# Editing a minibinder against a VOC domain protein

The target is a VOC domain-containing protein from a Dehalococcoidia bacterium, and the binder is a 63-residue miniprotein.

Target sequence: MSEASMRGPVLILITEDITRAIEYYRDTLGFELANAKPEDDPTWCLLKRDDVRIMFLGQHEHGDEEDGHNHDDEGQDHQHAPGVNSLYFYPDNVDALWDQLKDKIEVEVPLQDMDYGMREFTIRDPNGYALNFGTPNGG

Starting binder: SLPMRVAVKQLSPNQIFINISRGKKEVPFLLVSPDAKKLKKFHNSGDFQKLLDMLKDYAKQYL

Co-folded model of the target and the binder:
Amino acid sequence: MSEASMRGPVLILITEDITRAIEYYRDTLGFELANAKPEDDPTWCLLKRDDVRIMFLGQHEHGDEEDGHNHDDEGQDHQHAPGVNSLYFYPDNVDALWDQLKDKIEVEVPLQDMDYGMREFTIRDPNGYALNFGTPNGG
Amino acid sequence: SLPMRVAVKQLSPNQIFINISRGKKEVPFLLVSPDAKKLKKFHNSGDFQKLLDMLKDYAKQYL
């Protein structure tokens, strides 16, 4: 069988909660935790699944810069969802992946055939990143 | 020995491309943040240089 191998960039994603990110990607999305430094309270980690490499970098501005203020410029609920960026992944079997994940995740777009030729679904991770999973639907 | 090179390019307010290379080999990274203001602060901080140093160490296994 031909090997479909790609080398994309290693993604570095910023998170407010690196432990939650590790747990979600490892325990829900099936990634392997390959590294975390420092080991007992990581400020970054590397997660791998097949050829996909994701580093999470924790936001670590607390305490030592006296940032306990909240300015009056939060006209909105601060809880605006982060993660306007979309990431695209290419599973070798998108239907099987959907069946594994659909009851464990926040679905943004359910699995369907898109008019641009992809069979695809989209989820929202706890950090607010949109993760798209698709494969060409055979043209 | 060939020199290790680091290239940094701001692609958008939310994305910075970082490429670490030696000769013909390269390891590309894409730094993504949902908050452009926080990314700008991070990019201007010493923590960005710490990130670059860490990425260089990671990239050595492929270069």
């Amino acid at each position: 069988m031909s090997e479909a191998s790609m080398r994309g960039p290693v993604l570095i994603l910023i998170t407010e909660d690196i432990t939650r990110a590790i747990e979600y990607y490892r325990d829900t999305l099936g990634f392997e935790l390959a590294n975390a430094k420092p080991e007992d309270d990581p400020t970054w980690c590397l997660l791998k699944r097949d050829d996909v490499r994701i580093m999470f970098l924790g936001q670590h501005e607390h305490g030592d810069e006296e940032d306990g203020h909240n300015h009056d410029d939060e006209g909105q609920d601060h809880q605006h969802a982060p993660g306007v960026n979309s990431l695209y992944f290419y599973p070798d079997n998108v239907d099987a992946l959907w069946d594994q994940l659909k009851d464990k995740i926040e679905v943004e777009v359910p699995l369907q055939d898109m008019d641009y030729g992809m069979r695809e679904f989209t989820i929202r991770d706890p950090n607010g990143y949109a993760l798209n999973f698709g494969t060409p639907n055979g043209g | 020995s060939l020199p290790m090179r680091v290239a940094v390019k701001q692609l958008s307010p939310n994305q910075i491309f970082i490429n670490i290379s030696r000769g013909k080999k390269e390891v590309p990274f894409l730094l993504v943040s949902p908050d452009a203001k926080k990314l700008k602060k991070f990019h201007n901080s010493g923590d960005f240089q710490k990130l670059l140093d860490m990425l260089k160490d990671y990239a050595k296994q492929y270069l």

The site consists of target strands bearing residues such as V10 to I14, W44, M55 and Y129, bordered by loops that include N85 and a stretch rich in histidines and acidic residues. Every structure and every effect on binding described here is computed, not measured. Each round makes one edit to the working design, meaning the best binder so far. At the outset this is the starting sequence, which the model cannot place on the target with confidence.

## Round 1: L51→M

L51, in the binder's second helix, becomes methionine, a more flexible hydrophobic residue. With the pose unsettled, the leucine has no contacts to assign. Predicted binding is about the same, and the edit is not kept. The placement stays uncertain, so little can be learned about this side chain.

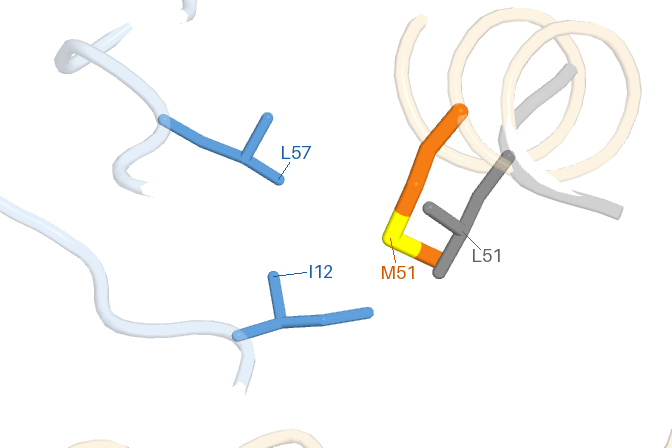
L51→M near target I12 and L57, with the old side chain in gray, the new one in orange and target residues in blue. Dashes in these pictures mark polar contacts in a single prediction; the text follows the consensus of the predictions, so the two can differ.

## Round 2: E26→K

This edit reverses a charge in the binder's third strand, where E26 has no known partner. The predicted effect is negative, and the glutamate stays. The variant also lacks a reliable pose, leaving no contacts to explain the decline.

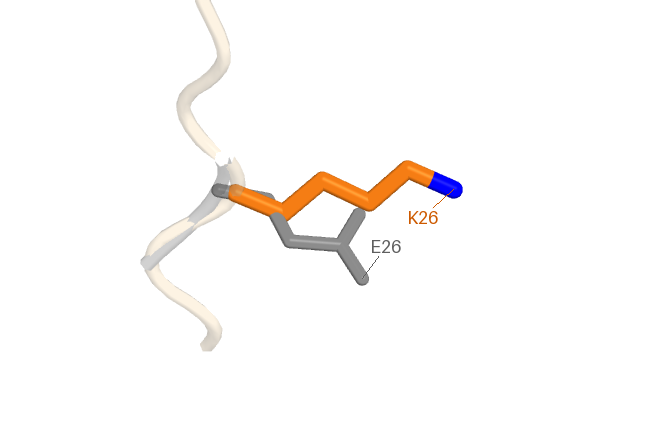
E26→K, with the old binder laid onto the new pose and no target residue close enough to draw.

## Round 3: Q15→L

Polar Q15, in the binder's second strand and without assignable contacts, becomes leucine. No real change in affinity is expected, and the edit is set aside. A greasier side chain here does not settle the binder on the target.

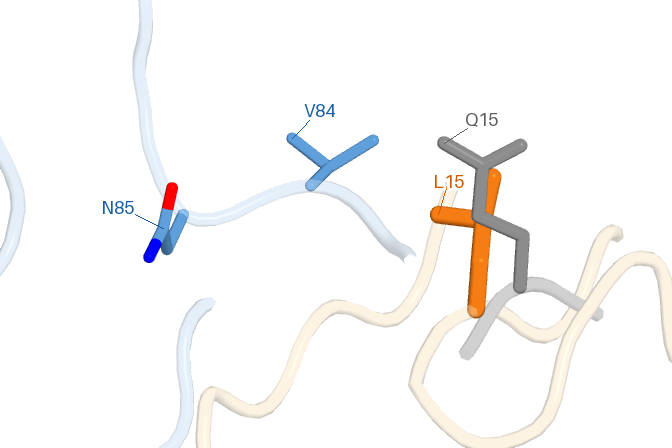
Q15→L with target V84 and N85.

## Round 4: L31→K

L31, in the binder's third strand, gives way to lysine while its contacts are still undefined. The variant is predicted to bind worse and is dropped. Its pose remains doubtful, so the idea that charge is unwelcome at this hydrophobic position is only a guess.

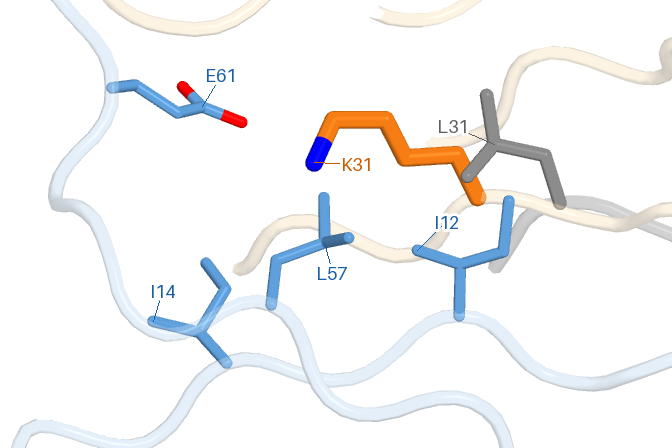
L31→K with target I12, I14, L57 and E61.

## Round 5: F42→E

In the binder's first helix, F42, which has no established partner, trades its aromatic ring for a carboxylate. The predicted effect is roughly neutral, so the phenylalanine remains. E42 only grazes target I14 and Q59, apparently too lightly to matter.

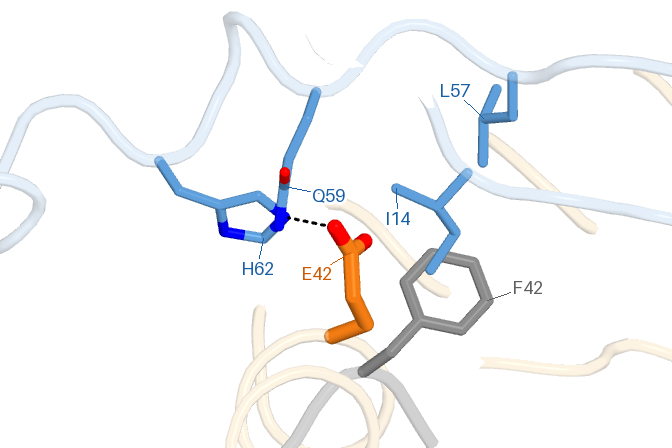
F42→E with target I14, L57, Q59 and H62.

## Round 6: D47→H

D47, in the binder's second helix, becomes histidine, removing a negative charge from a design that still has no dependable placement. This is predicted to strengthen binding greatly, and the variant becomes the working design.

H47 makes no lasting contact with the target, so direct interactions do not explain the gain. One possibility is that the aspartate was poorly suited to approaching a target with so many acidic residues. From here on, the working design has a pose whose contacts can be read.

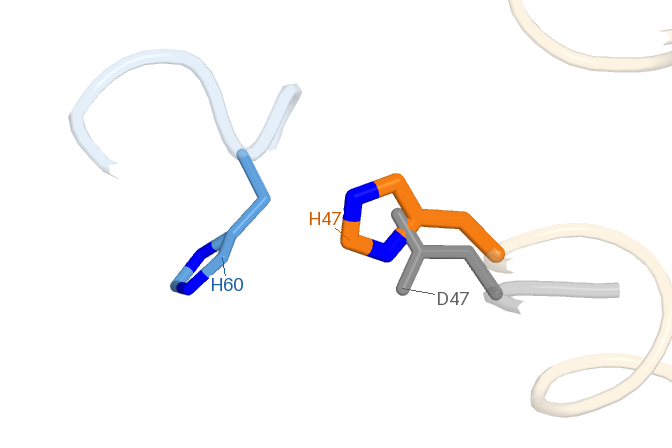
D47→H with target H60.

## Round 7: P34→N

Binder P34 sits in the loop after the third strand, where its backbone hydrogen-bonds to target N85 and it rests against G128 and Y129. With asparagine in its place, the binder is predicted to bind better. The edit joins H47 in the working design.

N34 hydrogen-bonds to target N85 and packs against both N85 and Y129. Elsewhere, binder N14 loses its packing on N85, and binder K37 loses a hydrogen bond to the backbone of target D73. The net gain may reflect a more flexible loop and an amide that suits this polar edge of the site.

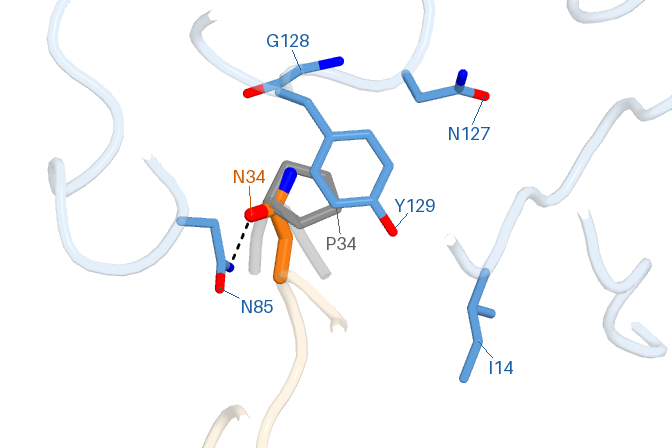
P34→N with target I14, N85, N127, G128 and Y129.

## Round 8: K41→Y

K41, in the binder's first helix, just brushes target E66 and is replaced by tyrosine. Expected affinity hardly moves, and the edit is not adopted. Y41 finds no consistent partner, which suggests that the lysine's light contact contributes little.

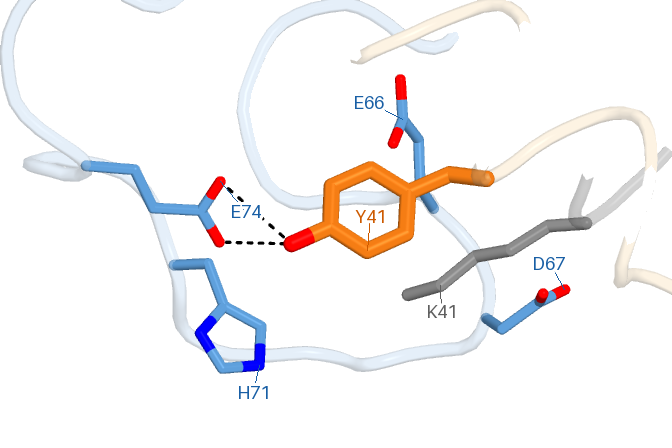
K41→Y with target E66, D67, H71 and E74.

## Round 9: L30→M

Binder L30 lies in the third strand, with its side chain against target P9 and L11 and its backbone hydrogen-bonded to those of V10 and I12, as in a shared β-sheet. Changing it to methionine is predicted to weaken binding, so leucine is retained.

M30 keeps the backbone bonds and the contact with P9 but loses L11. Binder V32 also comes away from target Y129, although binder F42 gains packing on I14. Leucine's branched shape probably fits this spot more closely than an unbranched chain does.

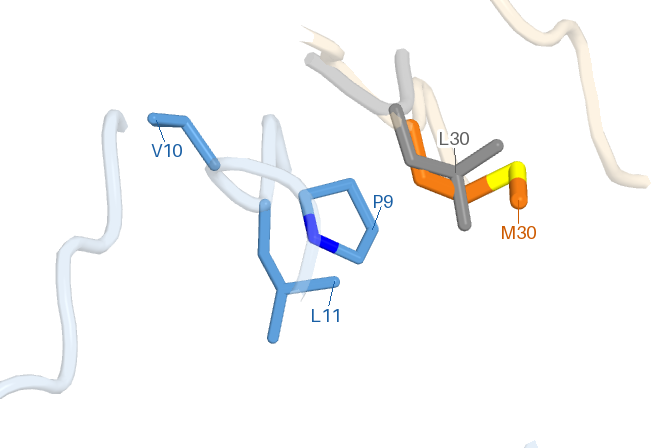
L30→M with target P9, V10 and L11.

## Round 10: L55→F

L55, in the binder's second helix, nestles against target I12 and M55. Phenylalanine keeps the position hydrophobic while adding bulk. The edit is expected to reduce affinity sharply and is discarded. The model can no longer place the binder reliably, perhaps because a rigid ring does not fit the space leucine occupies.

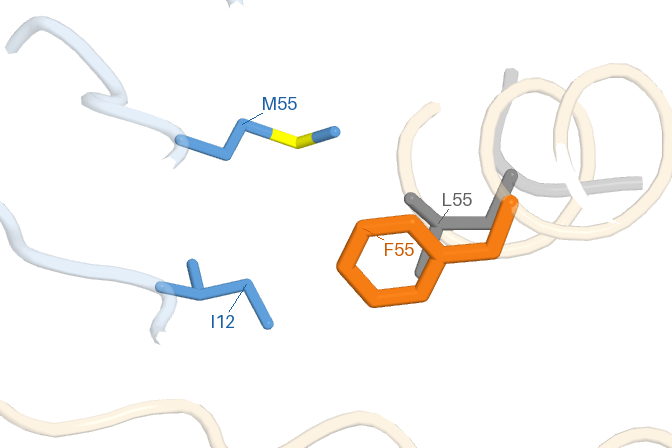
L55→F with target I12 and M55.

## Round 11: L55→P

The same binder leucine, packed on target I12 and M55, now becomes proline. The predicted effect is strongly negative, and L55 stays.

P55 still reaches target M55 but not I12. The third strand suffers too: binder L31 loses target I14, and binder V32 loses both its packing on L13 and its backbone bond with I14. Proline lacks the backbone NH a helix relies on, so it may distort the helix and disturb the strand. Both substitutions at this position point to a need for leucine's particular shape.

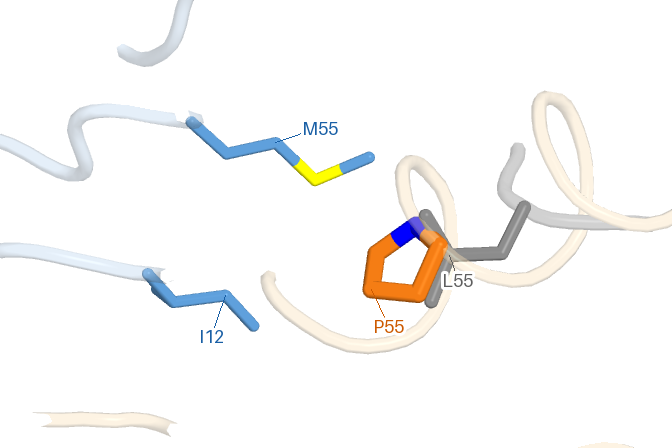
L55→P with target I12 and M55.

## Round 12: E26→W

In the current pose, binder E26 has no persistent contact with the target. Tryptophan is substituted, and the variant is predicted to bind much worse, so it is dropped.

W26 gains a hydrogen bond from its backbone to target R7, which does not account for the loss. Lysine and tryptophan both remove the negative charge, so the glutamate may help through longer-range electrostatics or within the binder's own fold.

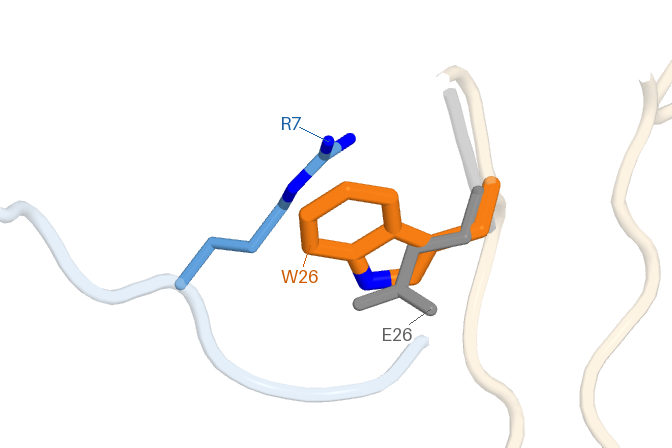
E26→W with target R7.

## Round 13: K38→Q

K38, in the binder's first helix, forms a salt bridge with target E16. Neutral glutamine takes its place. Binding is predicted to be about as strong as before, and the working design keeps its lysine. Q38 loses the bridge and only skims target I14 and Q59. The ion pair therefore seems dispensable, as those exposed to water often are.

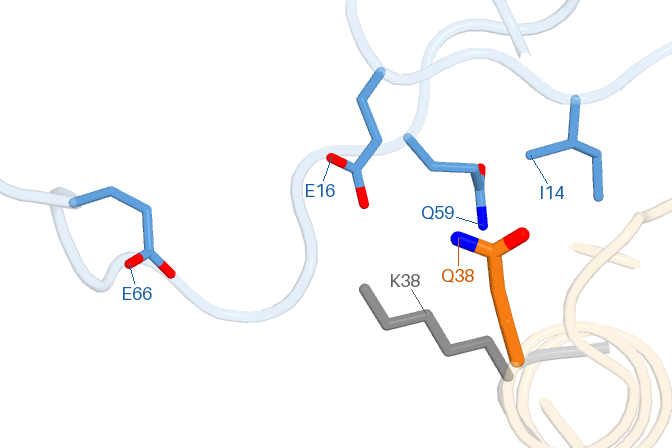
K38→Q with target I14, E16, Q59 and E66.

## Round 14: M54→A

M54, in the binder's second helix, lies against target W44. Trimming it to alanine is predicted to weaken binding substantially, and the edit is not carried forward.

A54 has no stable target contact. Binder V32 also loses its backbone bond with target I14 and its packing on Y129, while binder S33 leaves I14. Methionine's long side chain suits the face of a tryptophan, and the spread of these losses suggests that this contact helps seat the whole binder.

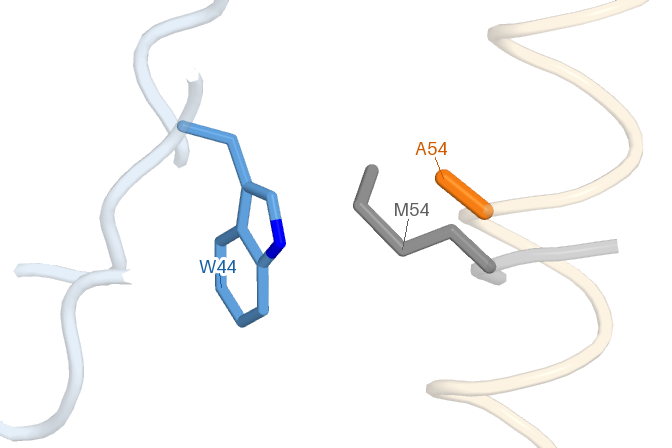
M54→A with target W44.

## Round 15: L30→F

Phenylalanine replaces binder L30, which packs on target P9 and L11 and pairs through its backbone with V10 and I12. A large reduction in affinity is expected, so leucine again remains. The variant has no trustworthy pose. Taken with methionine, this implies that shape matters here beyond hydrophobicity, and the ring may crowd the paired strands.

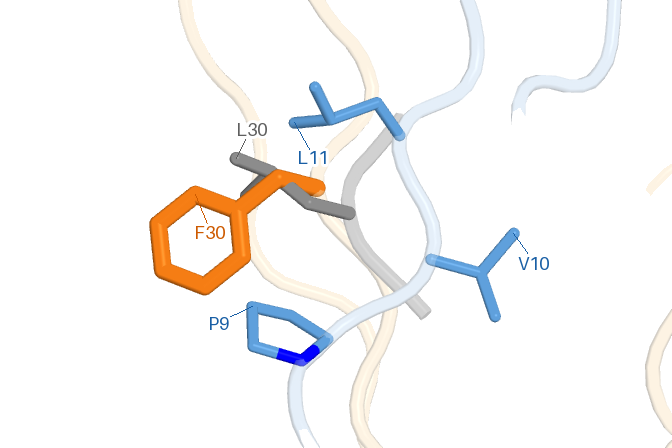
L30→F with target P9, V10 and L11.

## Round 16: F29→K

F29, in the binder's third strand, covers target V10 and I12. It becomes lysine, and the predicted effect is negative by a wide margin. The edit is discarded. The binder loses its defined placement, plausibly because a charged side chain is costly to bury against these nonpolar residues and cannot cover them as the ring does.

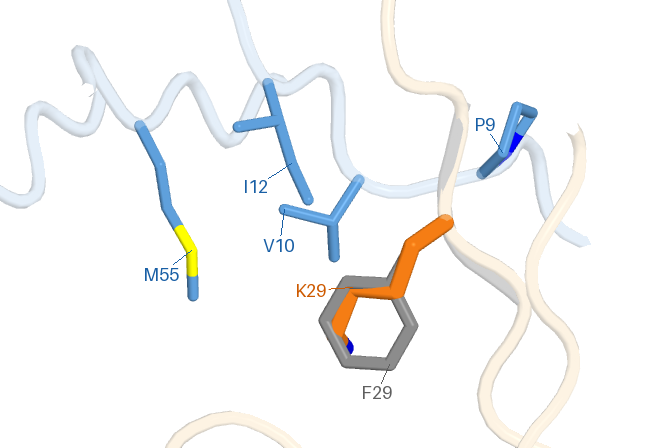
F29→K with target P9, V10, I12 and M55, with the variant laid onto the earlier design's pose.

## Round 17: K41→N

Binder K41, with its faint contact to target E66, is shortened to asparagine. Predicted binding is essentially unchanged, and the edit is left out. N41 makes only a glancing contact with target H69. Lysine, tyrosine and asparagine all fare similarly, suggesting a tolerant position at the rim.

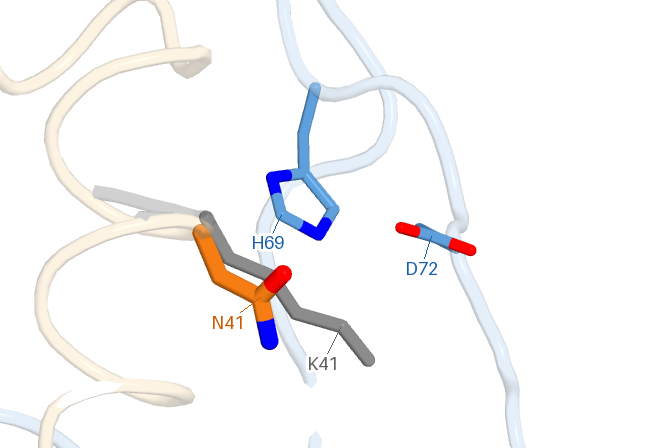
K41→N with target H69 and D72, with the old binder laid onto the new pose.

## Round 18: K9→E

K9, in the binder's first strand, has no regular contact with the target. Reversing its charge with glutamate is expected to enhance affinity greatly, and E9 joins H47 and N34 in the working design.

E9 makes no steady contact either, so the interface offers no direct explanation. The edit may favor the binder's own fold or alter its charge distribution. Since removing an acid helped at position 47, net charge alone is unlikely to be the answer.

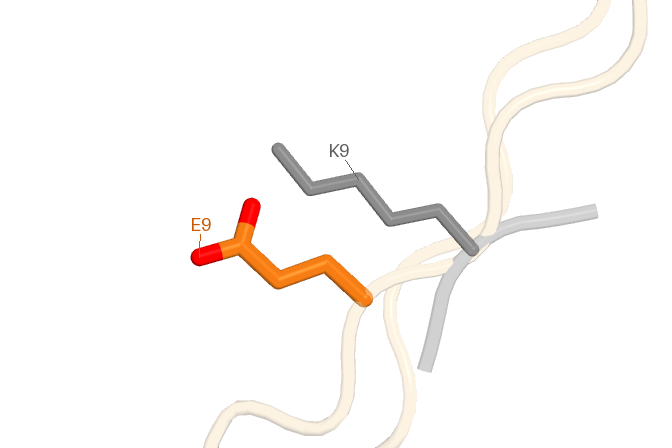
K9→E, with no target residue close enough to draw.

## Round 19: F29→E

Binder F29, still lying over target V10 and I12, is changed to glutamate. This variant is predicted to bind far worse and is not kept. As with lysine, the pose becomes uncertain. Charges of either sign fare badly, which supports the inference that this patch needs nonpolar cover.

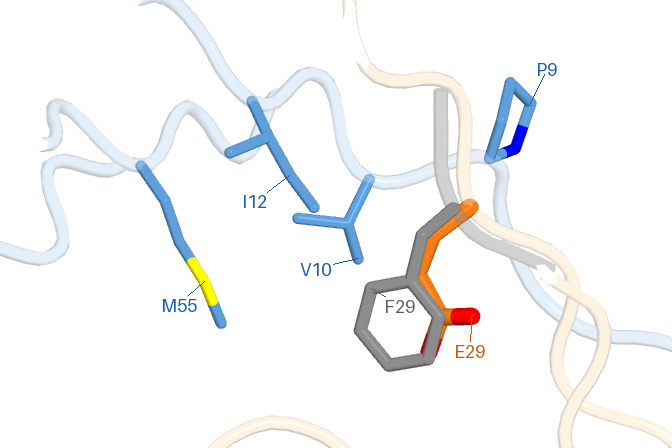
F29→E with target P9, V10, I12 and M55.

## The final design

The best design overall carries K9→E, P34→N and D47→H. It is predicted to bind far better than the start, with a confidently modelled interface.

Final binder: SLPMRVAVEQLSPNQIFINISRGKKEVPFLLVSNDAKKLKKFHNSGHFQKLLDMLKDYAKQYL

In this model, binder N34 hydrogen-bonds to the backbone of target N127 and packs on Y129. Binder N14 again rests on target N85, and binder K37 packs on target H71 and hydrogen-bonds to its backbone.

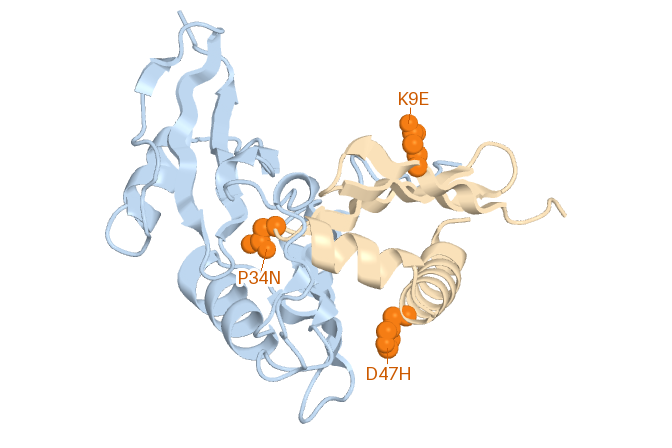
The whole final complex, with the target in pale blue, the binder in pale orange and the side chains that differ from the start as orange spheres.

## What this target wants from a binder

The predictions favor a binder strand that pairs with the target's own, with the backbones of binder P28, L30 and V32 bonding to target V10, I12 and I14. Hydrophobic side chains line this pairing: F29 on target V10 and I12, L30 on P9 and L11, L31 on I12 and I14, and V32 on L13, N85 and Y129. Position 30 does best with leucine among the residues tried, and positions 29 and 31 are best kept uncharged.

The binder's second helix supplies the other hydrophobic surface. The predictions favor a long side chain such as M54 against target W44, and leucine at 55 against I12 and M55. Binder L51 on target I12 and L57, and Y58 on target M55, complete this surface in the model. Truncating position 54 is to be avoided, as is a ring or a proline at 55.

At the edge, asparagine is preferred to proline at binder position 34, while positions 38 and 41 tolerate the changes tried. The predictions also favor E9, E26 and H47, although none has a steady target contact, so residues outside the visible interface should not be assumed free to change.